# Tuning an antibody Fv against a BON domain protein

Target, a BON domain-containing protein from an Armatimonadota bacterium: MKDGIIEQDLRETIALDPRGDYWNVQVQVRDGVVHISGRVPTYRKLMDLHLLAAETPGVKLVVNKAIVDGDRSHHRPVVIG

Starting Fv: VH: QVQLVQSGAEVKKPGSSVKVSCKASGGTSRKSFVSWVRQAPGQGLEWMGWIISILGEANYAQKFQGRVIITADESSNTAYMELNSLKSEDTAVYYCAKKDIDDDDDDEDDDFFALDIWGQGTMVTVSS VL: DIVLTQTPLSLPVSLGDQASISCRSSQSLLDSNGKTYFHWYLQKPGQSPKLLIYKVSNRASGVPDRFSGSGSGTDFTLKISRVEAEDLGVYFCSQDRHDLPETFGAGTKLELK

This is the structural model for those sequences.
Amino acid sequence: MKDGIIEQDLRETIALDPRGDYWNVQVQVRDGVVHISGRVPTYRKLMDLHLLAAETPGVKLVVNKAIVDGDRSHHRPVVIG
Amino acid sequence: QVQLVQSGAEVKKPGSSVKVSCKASGGTSRKSFVSWVRQAPGQGLEWMGWIISILGEANYAQKFQGRVIITADESSNTAYMELNSLKSEDTAVYYCAKKDIDDDDDDEDDDFFALDIWGQGTMVTVSS
Amino acid sequence: DIVLTQTPLSLPVSLGDQASISCRSSQSLLDSNGKTYFHWYLQKPGQSPKLLIYKVSNRASGVPDRFSGSGSGTDFTLKISRVEAEDLGVYFCSQDRHDLPETFGAGTKLELK
Repeated sequence: MKDGIIEQDLRETIALDPRGDYWNVQVQVRDGVVHISGRVPTYRKLMDLHLLAAETPGVKLVVNKAIVDGDRSHHRPVVIG
Repeated sequence: QVQLVQSGAEVKKPGSSVKVSCKASGGTSRKSFVSWVRQAPGQGLEWMGWIISILGEANYAQKFQGRVIITADESSNTAYMELNSLKSEDTAVYYCAKKDIDDDDDDEDDDFFALDIWGQGTMVTVSS
Repeated sequence: DIVLTQTPLSLPVSLGDQASISCRSSQSLLDSNGKTYFHWYLQKPGQSPKLLIYKVSNRASGVPDRFSGSGSGTDFTLKISRVEAEDLGVYFCSQDRHDLPETFGAGTKLELK
């Protein structure tokens, strides 16, 4: 499976997160290896992200360098309203 | 249903190392924390560190930083704790304990390590 | 590190008594998400610890309803409405706010008079 198809599938899936917790996450795919970076709010969300990537068809390995940061302002835009 | 089985008791000399294994069985979750907690004779519980098995990322209590190495092998459902430069005050029962993340949890913001599955403990005795 | 101070350290009881164990935290355990990461464990003689109550007041699976937890901020209480023989042992409080190292109280030994 081509890297670009895997990458697009992952980006679309994480963008659909109803809480927006993956807004500050970057995904790149090379040779079936998923590289994840950025920030997530909890270890639960970090594990969910890792398994989502690992379970995507065509993925051989996940290199997850995202970190947990509990400051919500770092994960999605603040809307004053 | 989920069980943690630890390696057997060990007698060690000061300055040596010990490596305790902790094997999970019985329908384990891939989303889990494994913590290591020790209890010296007649004393309370002391947290040493934890690992997230699927990430391989460990976090250590400051007291043990530099002396403890916590690892996991997801393929065998086994976690390991290695304690180096042993001293007599390291004589204790060493427990592994596990928190499985429940996908049906209503609150996705909830990061907690309430340890609901405990191994049987491994006695490590350090004596000259 | 957060210090958890349990009182009493020893609690002699008769079977059927009501028992109350307190735990005080050196700083608030209320997280910015409105949750309080405070738990109780029971270690029966010769056994591993077992989770009893999580997040202040939630009973773990298989824990009878005679056990109840309450409290907020820095002050927490475990109550047993009617002590049974299987309740004897050492009770530990703990906290695990995600940005802090996990710590335990020194323990309260529930024992027969």

The site centres on the target's helix from Tyr43 to Leu51, with Arg19, Thr42, Asn64 and Arg72 nearby. Binder residues are marked heavy or light, and all others are the target's. Numbering is sequential along each chain. All structures and outcomes are computed, not measured.

## 1. Heavy 54 and 109

Heavy Ile54 rests on Met47, His50 and Leu51, while heavy Asp109 pairs with Arg19 and Arg72. How do alanine and asparagine, respectively, in their place affect binding?

Predicted binding falls sharply. Only faint contacts remain at both positions, and either loss could be responsible.

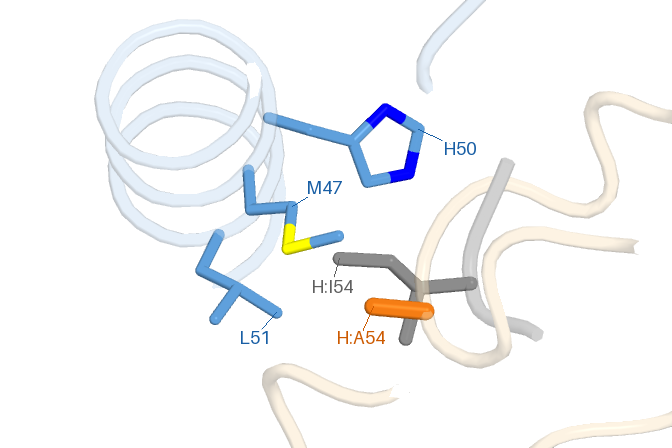
Alanine in place of heavy Ile54, with Met47, His50 and Leu51 (old side chain gray, new orange, target blue). The close-ups each come from a single predicted structure, whose polar contacts are dashed; some don't hold up in repeat predictions, and the text doesn't count them.

## 2. Heavy 105, 108, 109 and 111

The heavy chain takes tryptophan in place of Asp105, aspartate for Glu108, glutamine for Asp109 and serine for Asp111. Together, the last three originally reach Arg19, Thr42 through Lys45, and Arg72. Is this a better binder?

No, it is predicted to be worse. Of the new residues, only heavy Asp108 engages, pairing with Arg19. Lost salt bridges and backbone hydrogen bonds probably contribute.

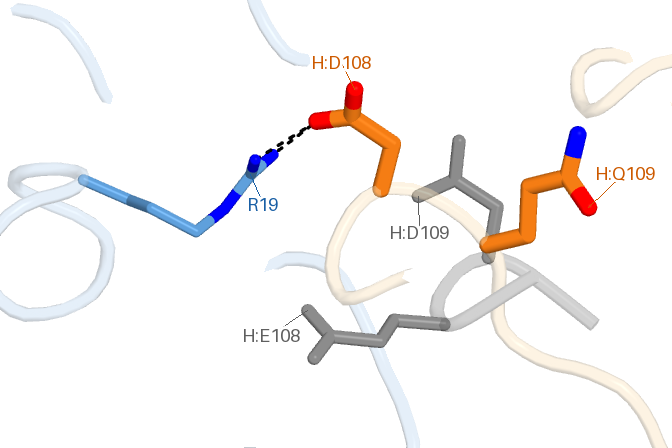
Aspartate and glutamine at heavy 108 and 109, with Arg19, the old binder overlaid on the new pose.

## 3. Heavy 108 and 109, light 35

Proline in place of heavy Glu108 and asparagine for heavy Asp109 alter partners of Arg19, Lys45 and Arg72. Asparagine also replaces light Lys35, which lacks steady contact. Does this variant gain binding?

No, predicted binding is about the same. Heavy Pro108 grazes the site, and heavy Asn109 hydrogen-bonds to Arg19, perhaps offsetting the lost salt bridges.

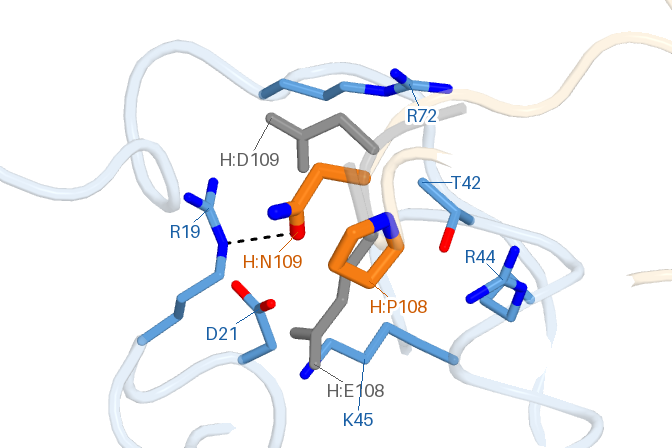
Proline and asparagine at heavy 108 and 109, with Arg19, Asp21, Thr42, Arg44, Lys45 and Arg72.

## 4. Heavy 30, 50 and 108

Heavy Arg30 touches Leu51, heavy Trp50 meets Tyr43, and heavy Glu108 pairs with Arg19 and Lys45. What follows from leucine in place of the first two and aspartate for the third?

Much weaker predicted binding. No reliable pose emerges, so contacts cannot explain it.

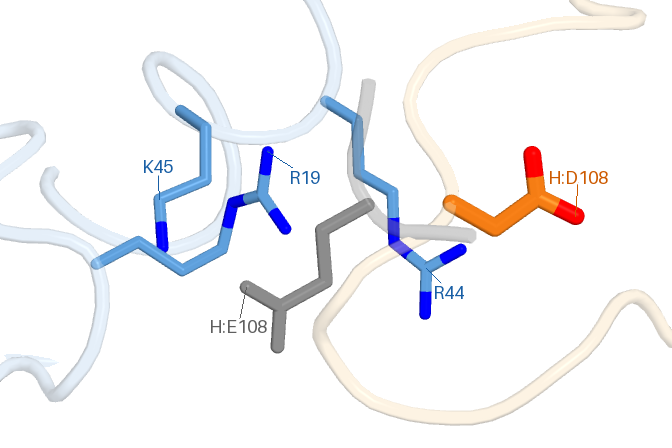
Aspartate at heavy 108, overlaid on the earlier pose, with Arg19, Arg44 and Lys45.

## 5. Heavy 55 and 109, light 98

Isoleucine stands in place of heavy Leu55, which touches Leu46, His50 and Asn64. Asparagine replaces arginine-paired heavy Asp109, and proline replaces light His98, which grazes Gly70. Does this make a better binder?

Yes, by prediction, and it becomes the running best. Heavy Ile55 keeps the same partners, heavy Asn109 loses the salt bridges, and heavy Asp110 bonds to Tyr43's backbone. Light Pro98 settles against Tyr43, plausibly adding nonpolar burial, though no change is isolated.

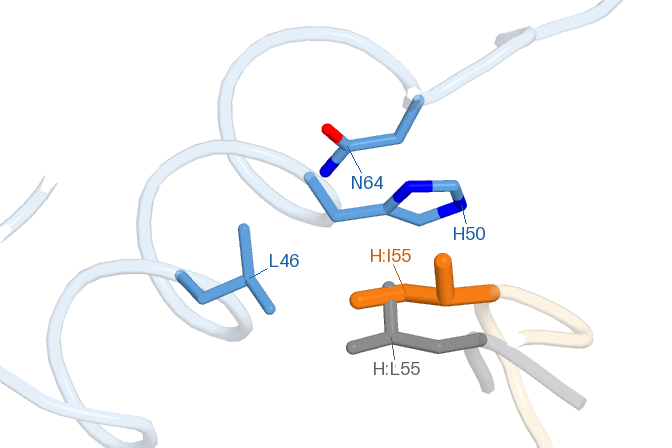
Isoleucine at heavy 55, with Leu46, His50 and Asn64.

## 6. Heavy 31, 52, 104 and 110

The heavy chain takes arginine in place of Lys31, lysine for Ile52, phenylalanine for Asp104 and glutamine for Asp110. Their partners include Asp48, Met47, Arg44 and Tyr43, respectively. Is this a gain?

No, a large predicted loss, without a dependable pose. A charge entering the nonpolar patch is one possible cause.

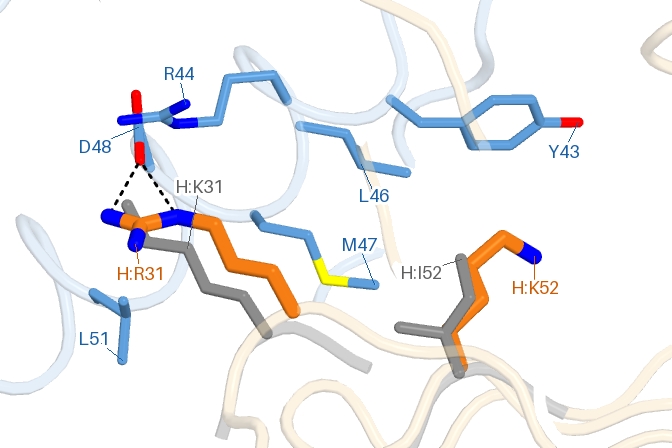
Arginine and lysine at heavy 31 and 52, with Tyr43, Arg44, Met47 and Asp48.

## 7. Light 31 and 97

Neither light Asp31 nor light Arg97 steadily touches the target. What do histidine and aspartate, respectively, do in their place?

They enhance predicted binding and join the running best. Neither makes steady contact, so contacts leave the gain unexplained.

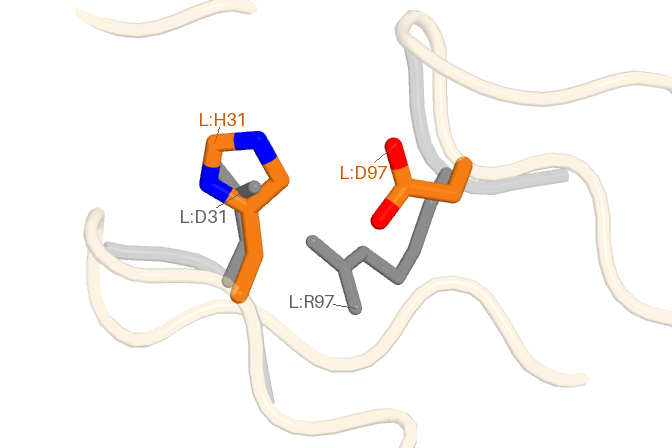
Histidine and aspartate at light 31 and 97, with no target residue close enough to draw.

## 8. Heavy 54, 103, 107 and 109

The heavy chain takes valine in place of Ile54, glutamate for Asp103, alanine for Asp107 and isoleucine for Asn109. Originally, the first covers Met47, His50 and Leu51, the second pairs with Arg44, and the others graze it. Is the binder better?

No, it is modelled as worse. Heavy Ala107 gains contacts, but heavy Val54 misses Met47 and heavy Glu103 forms no salt bridge, which may outweigh them.

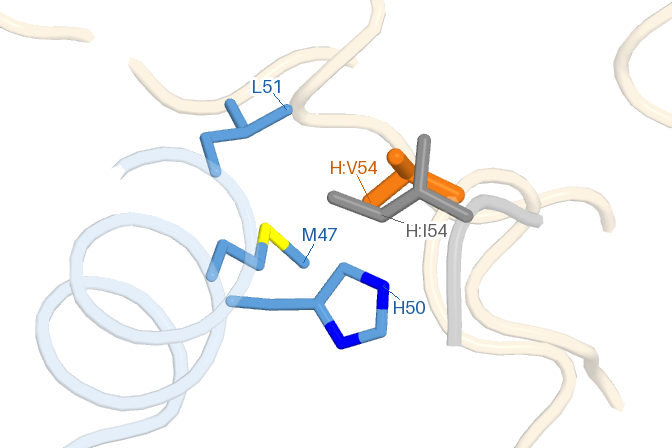
Valine at heavy 54, with Met47, His50 and Leu51.

## 9. Heavy 33, 55 and 102

Heavy Phe33 lies against Tyr43 and Met47, heavy Ile55 spans Leu46, Met47, His50 and Asn64, and heavy Asp102 brushes Arg44. Do leucine, threonine and glutamate in their respective places bring a gain?

No, predicted binding drops steeply. Of these contacts, only heavy Thr55 against His50 survives. Lost nonpolar packing probably outweighs a new salt bridge from heavy Arg30 to Glu55.

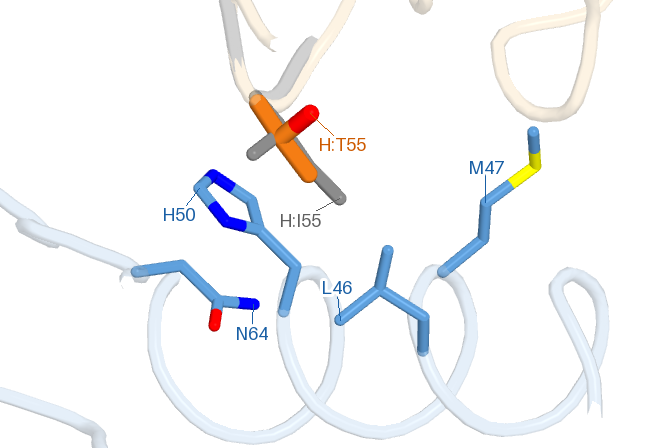
Threonine at heavy 55, with Leu46, Met47, His50 and Asn64.

## 10. Heavy 33, 103, 109 and 111

The heavy chain takes glutamate in place of both Phe33 and Asp111, glycine for Asp103 and serine for Asn109. Heavy Phe33 covers Tyr43 and Met47, heavy Asp103 pairs with Arg44, and the others touch little. What happens to binding?

It is predicted to fall greatly, leaving the pose uncertain. Trading a ring for a charge beside Met47 may contribute.

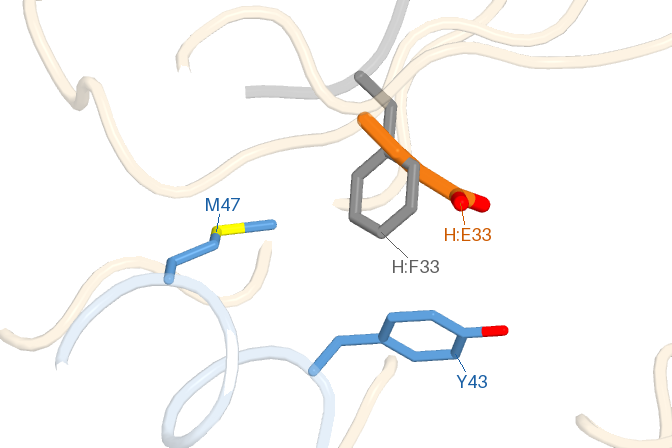
Glutamate at heavy 33, with Tyr43 and Met47.

## 11. Heavy 31, 33 and 109

The heavy chain takes arginine in place of Lys31, tyrosine for Phe33 and threonine for lightly engaged Asn109. The first two originally cover Tyr43, Met47, Asp48 and Leu51. Does this improve the binder?

No, it is predicted to be far worse. Heavy Tyr33 keeps its partners, but light Pro98 loses Tyr43. Heavy Arg31 leaves Leu51 and nears Arg44, suggesting charge repulsion.

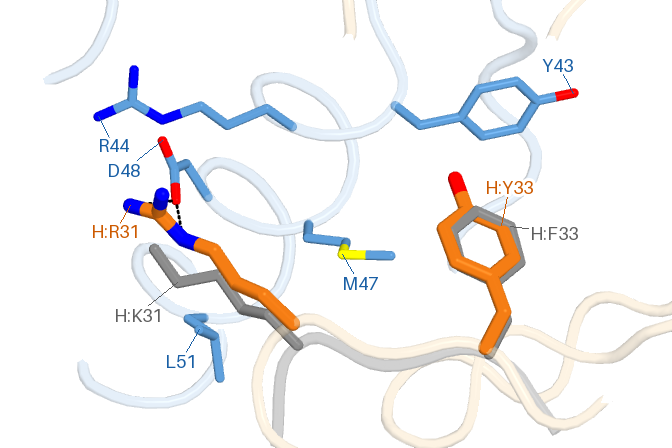
Arginine and tyrosine at heavy 31 and 33, with Tyr43, Arg44, Met47, Asp48 and Leu51.

## 12. Heavy 53, 102, 108 and 112

The heavy chain takes proline in place of Ser53 and Glu108, and tyrosine for Asp102 and Phe112. Only heavy Glu108 is firmly engaged, with Arg19 and Arg72. Does this variant gain binding?

Yes, a gain is predicted, and all four changes carry forward. Heavy Pro108 fits against Arg19 and Lys45, its backbone bonding to Thr42, while the others touch little. Proline may steady the loop, but cannot take sole credit.

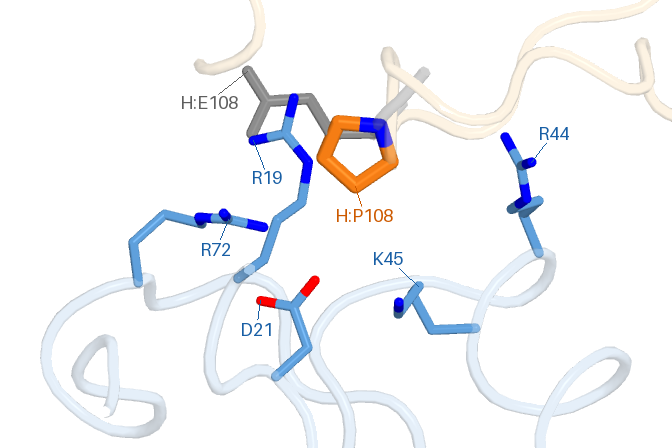
Proline at heavy 108, with Arg19, Asp21, Arg44, Lys45 and Arg72.

## 13. Heavy 50, 101 and 107

Heavy Trp50 meets Tyr43, heavy Ile101 covers Arg44 and Met47, and heavy Asp107's backbone bonds to Arg44. What results from valine, tryptophan and glutamate in their respective places?

Greatly reduced predicted binding. The pose shifts, and of these contacts only heavy Trp101 against Arg44 remains. Redistributing bulk probably spoils the fit.

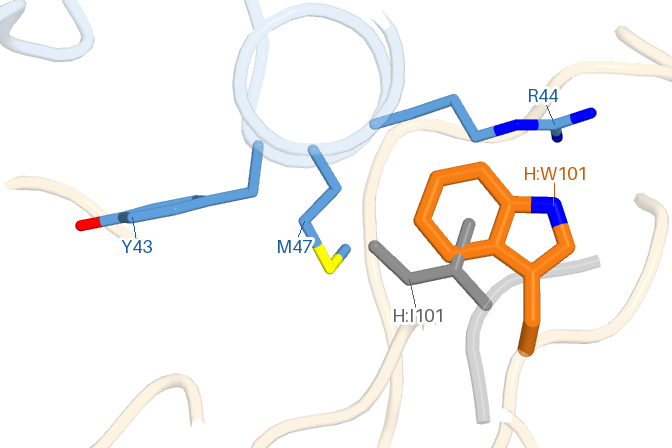
Tryptophan at heavy 101, with Tyr43, Arg44 and Met47.

## 14. Heavy 52, 55, 102 and 108

The heavy chain takes leucine in place of Ile52, valine for Ile55 and Pro108, and tryptophan for Tyr102. The isoleucines share Met47, the proline bonds to Thr42, and the tyrosine skims Arg44. Is this binder better?

No, it is computed to be far worse. Heavy Leu52 and heavy Val55 keep their partners, but heavy Val108 loses Thr42 and heavy Phe33 loses Met47, possibly loosening the interface.

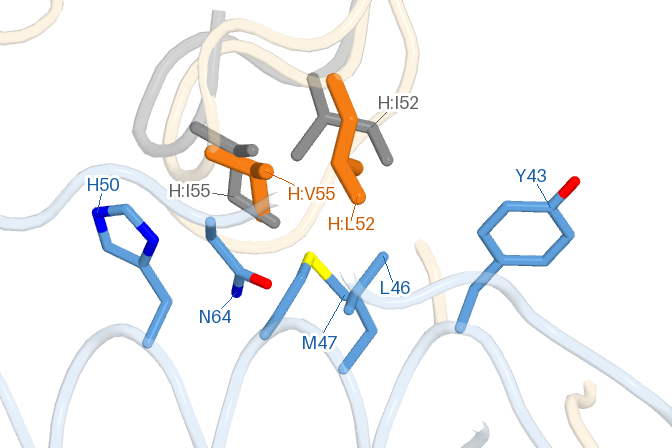
Leucine and valine at heavy 52 and 55, with Tyr43, Leu46, Met47, His50 and Asn64.

## 15. Heavy 54, 55 and 110, light 98

Leucine stands in place of heavy Ile54, and methionine replaces heavy Ile55, heavy Asp110 and light Pro98. Originally, the first two meet Met47 and His50, and the others Tyr43. Should this count as a gain?

No, predicted binding falls markedly, in a different pose. Heavy Met110 moves to Leu51, perhaps because it cannot reproduce aspartate's hydrogen bonds to the Tyr43 and Arg44 backbone.

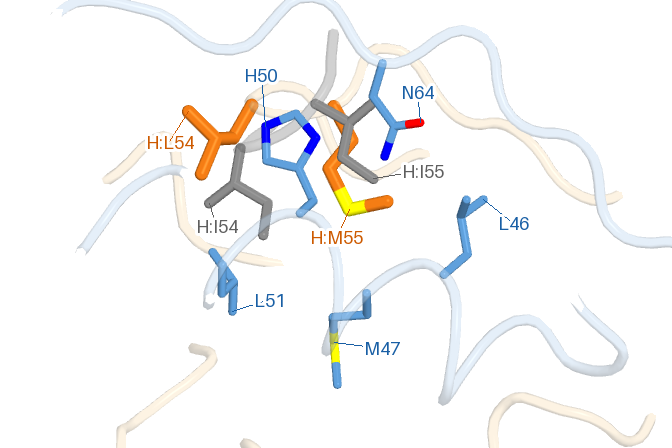
Leucine and methionine at heavy 54 and 55, with Leu46, Met47, His50, Leu51 and Asn64.

## 16. Heavy 33 and 108

Heavy Phe33 covers Tyr43 and Met47, while heavy Pro108 meets Arg19, Thr42 and Lys45. What does leucine in place of both do?

It greatly weakens predicted binding. Heavy Leu108 lies against Arg19 and Arg72, and heavy Asp103 trades Arg44 for Arg19. Heavy Leu33 loses steady contact, probably lacking the ring's reach.

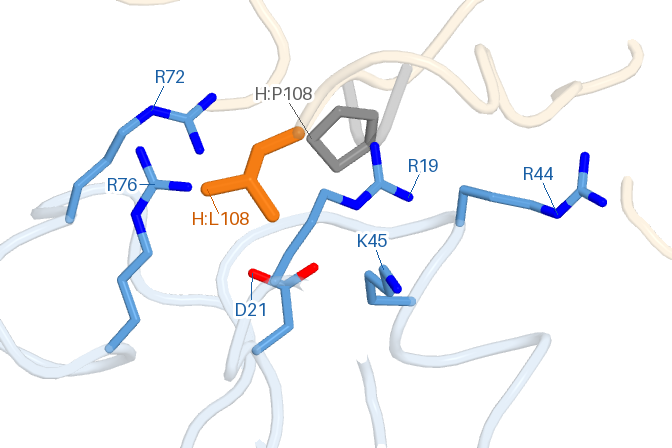
Leucine at heavy 108, with Arg19, Arg44, Lys45 and Arg72.

## 17. Heavy 52 and 54

Heavy Ile52 touches Tyr43 and Met47, and heavy Ile54 meets Met47, His50 and Leu51. Do valine and leucine in their respective places make a better binder?

No, the prediction is about the same, and the running best stays. Heavy Val52 loses Tyr43, while heavy Leu54 adds packing against His50, perhaps compensating.

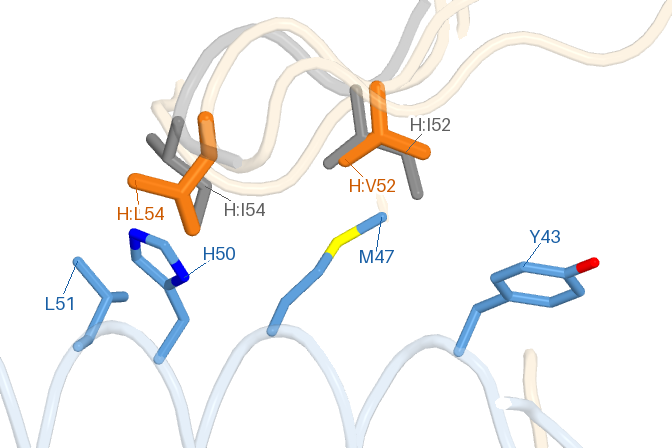
Valine and leucine at heavy 52 and 54, with Tyr43, Met47, His50 and Leu51.

## What this target wants

The overall best is variant 12, which retains the changes of variants 5 and 7. It is predicted to bind far better than the start, through a confidently modelled interface.

Final Fv: VH: QVQLVQSGAEVKKPGSSVKVSCKASGGTSRKSFVSWVRQAPGQGLEWMGWIIPIIGEANYAQKFQGRVIITADESSNTAYMELNSLKSEDTAVYYCAKKDIYDDDDDPNDDYFALDIWGQGTMVTVSS VL: DIVLTQTPLSLPVSLGDQASISCRSSQSLLHSNGKTYFHWYLQKPGQSPKLLIYKVSNRASGVPDRFSGSGSGTDFTLKISRVEAEDLGVYFCSQDDPDLPETFGAGTKLELK

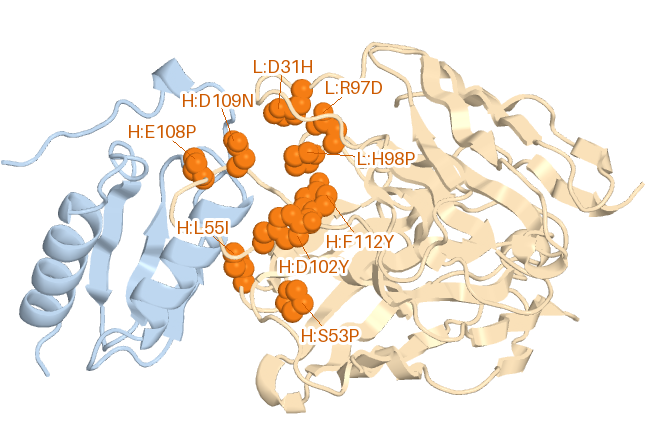
The final complex, target pale blue and binder pale orange, with changed side chains as orange spheres.

The predictions favor nonpolar cover for the helix around Tyr43 and Met47: phenylalanine at heavy 33, tryptophan at heavy 50, branched side chains such as isoleucine at heavy 52, 54, 55 and 101, and proline at light 98. Around it, they favor heavy Lys31 pairing with Asp48, heavy Asp103 with Arg44, and heavy Asp110 bonding to the backbone of Tyr43 and Arg44. Heavy 108 and 109 need no charge, as proline and asparagine serve there.

Because the changes came in groups, the cautions are inferences: avoid replacing the rings at heavy 33 and 50, shrinking heavy 54, enlarging heavy 101, or putting charge into the nonpolar patch.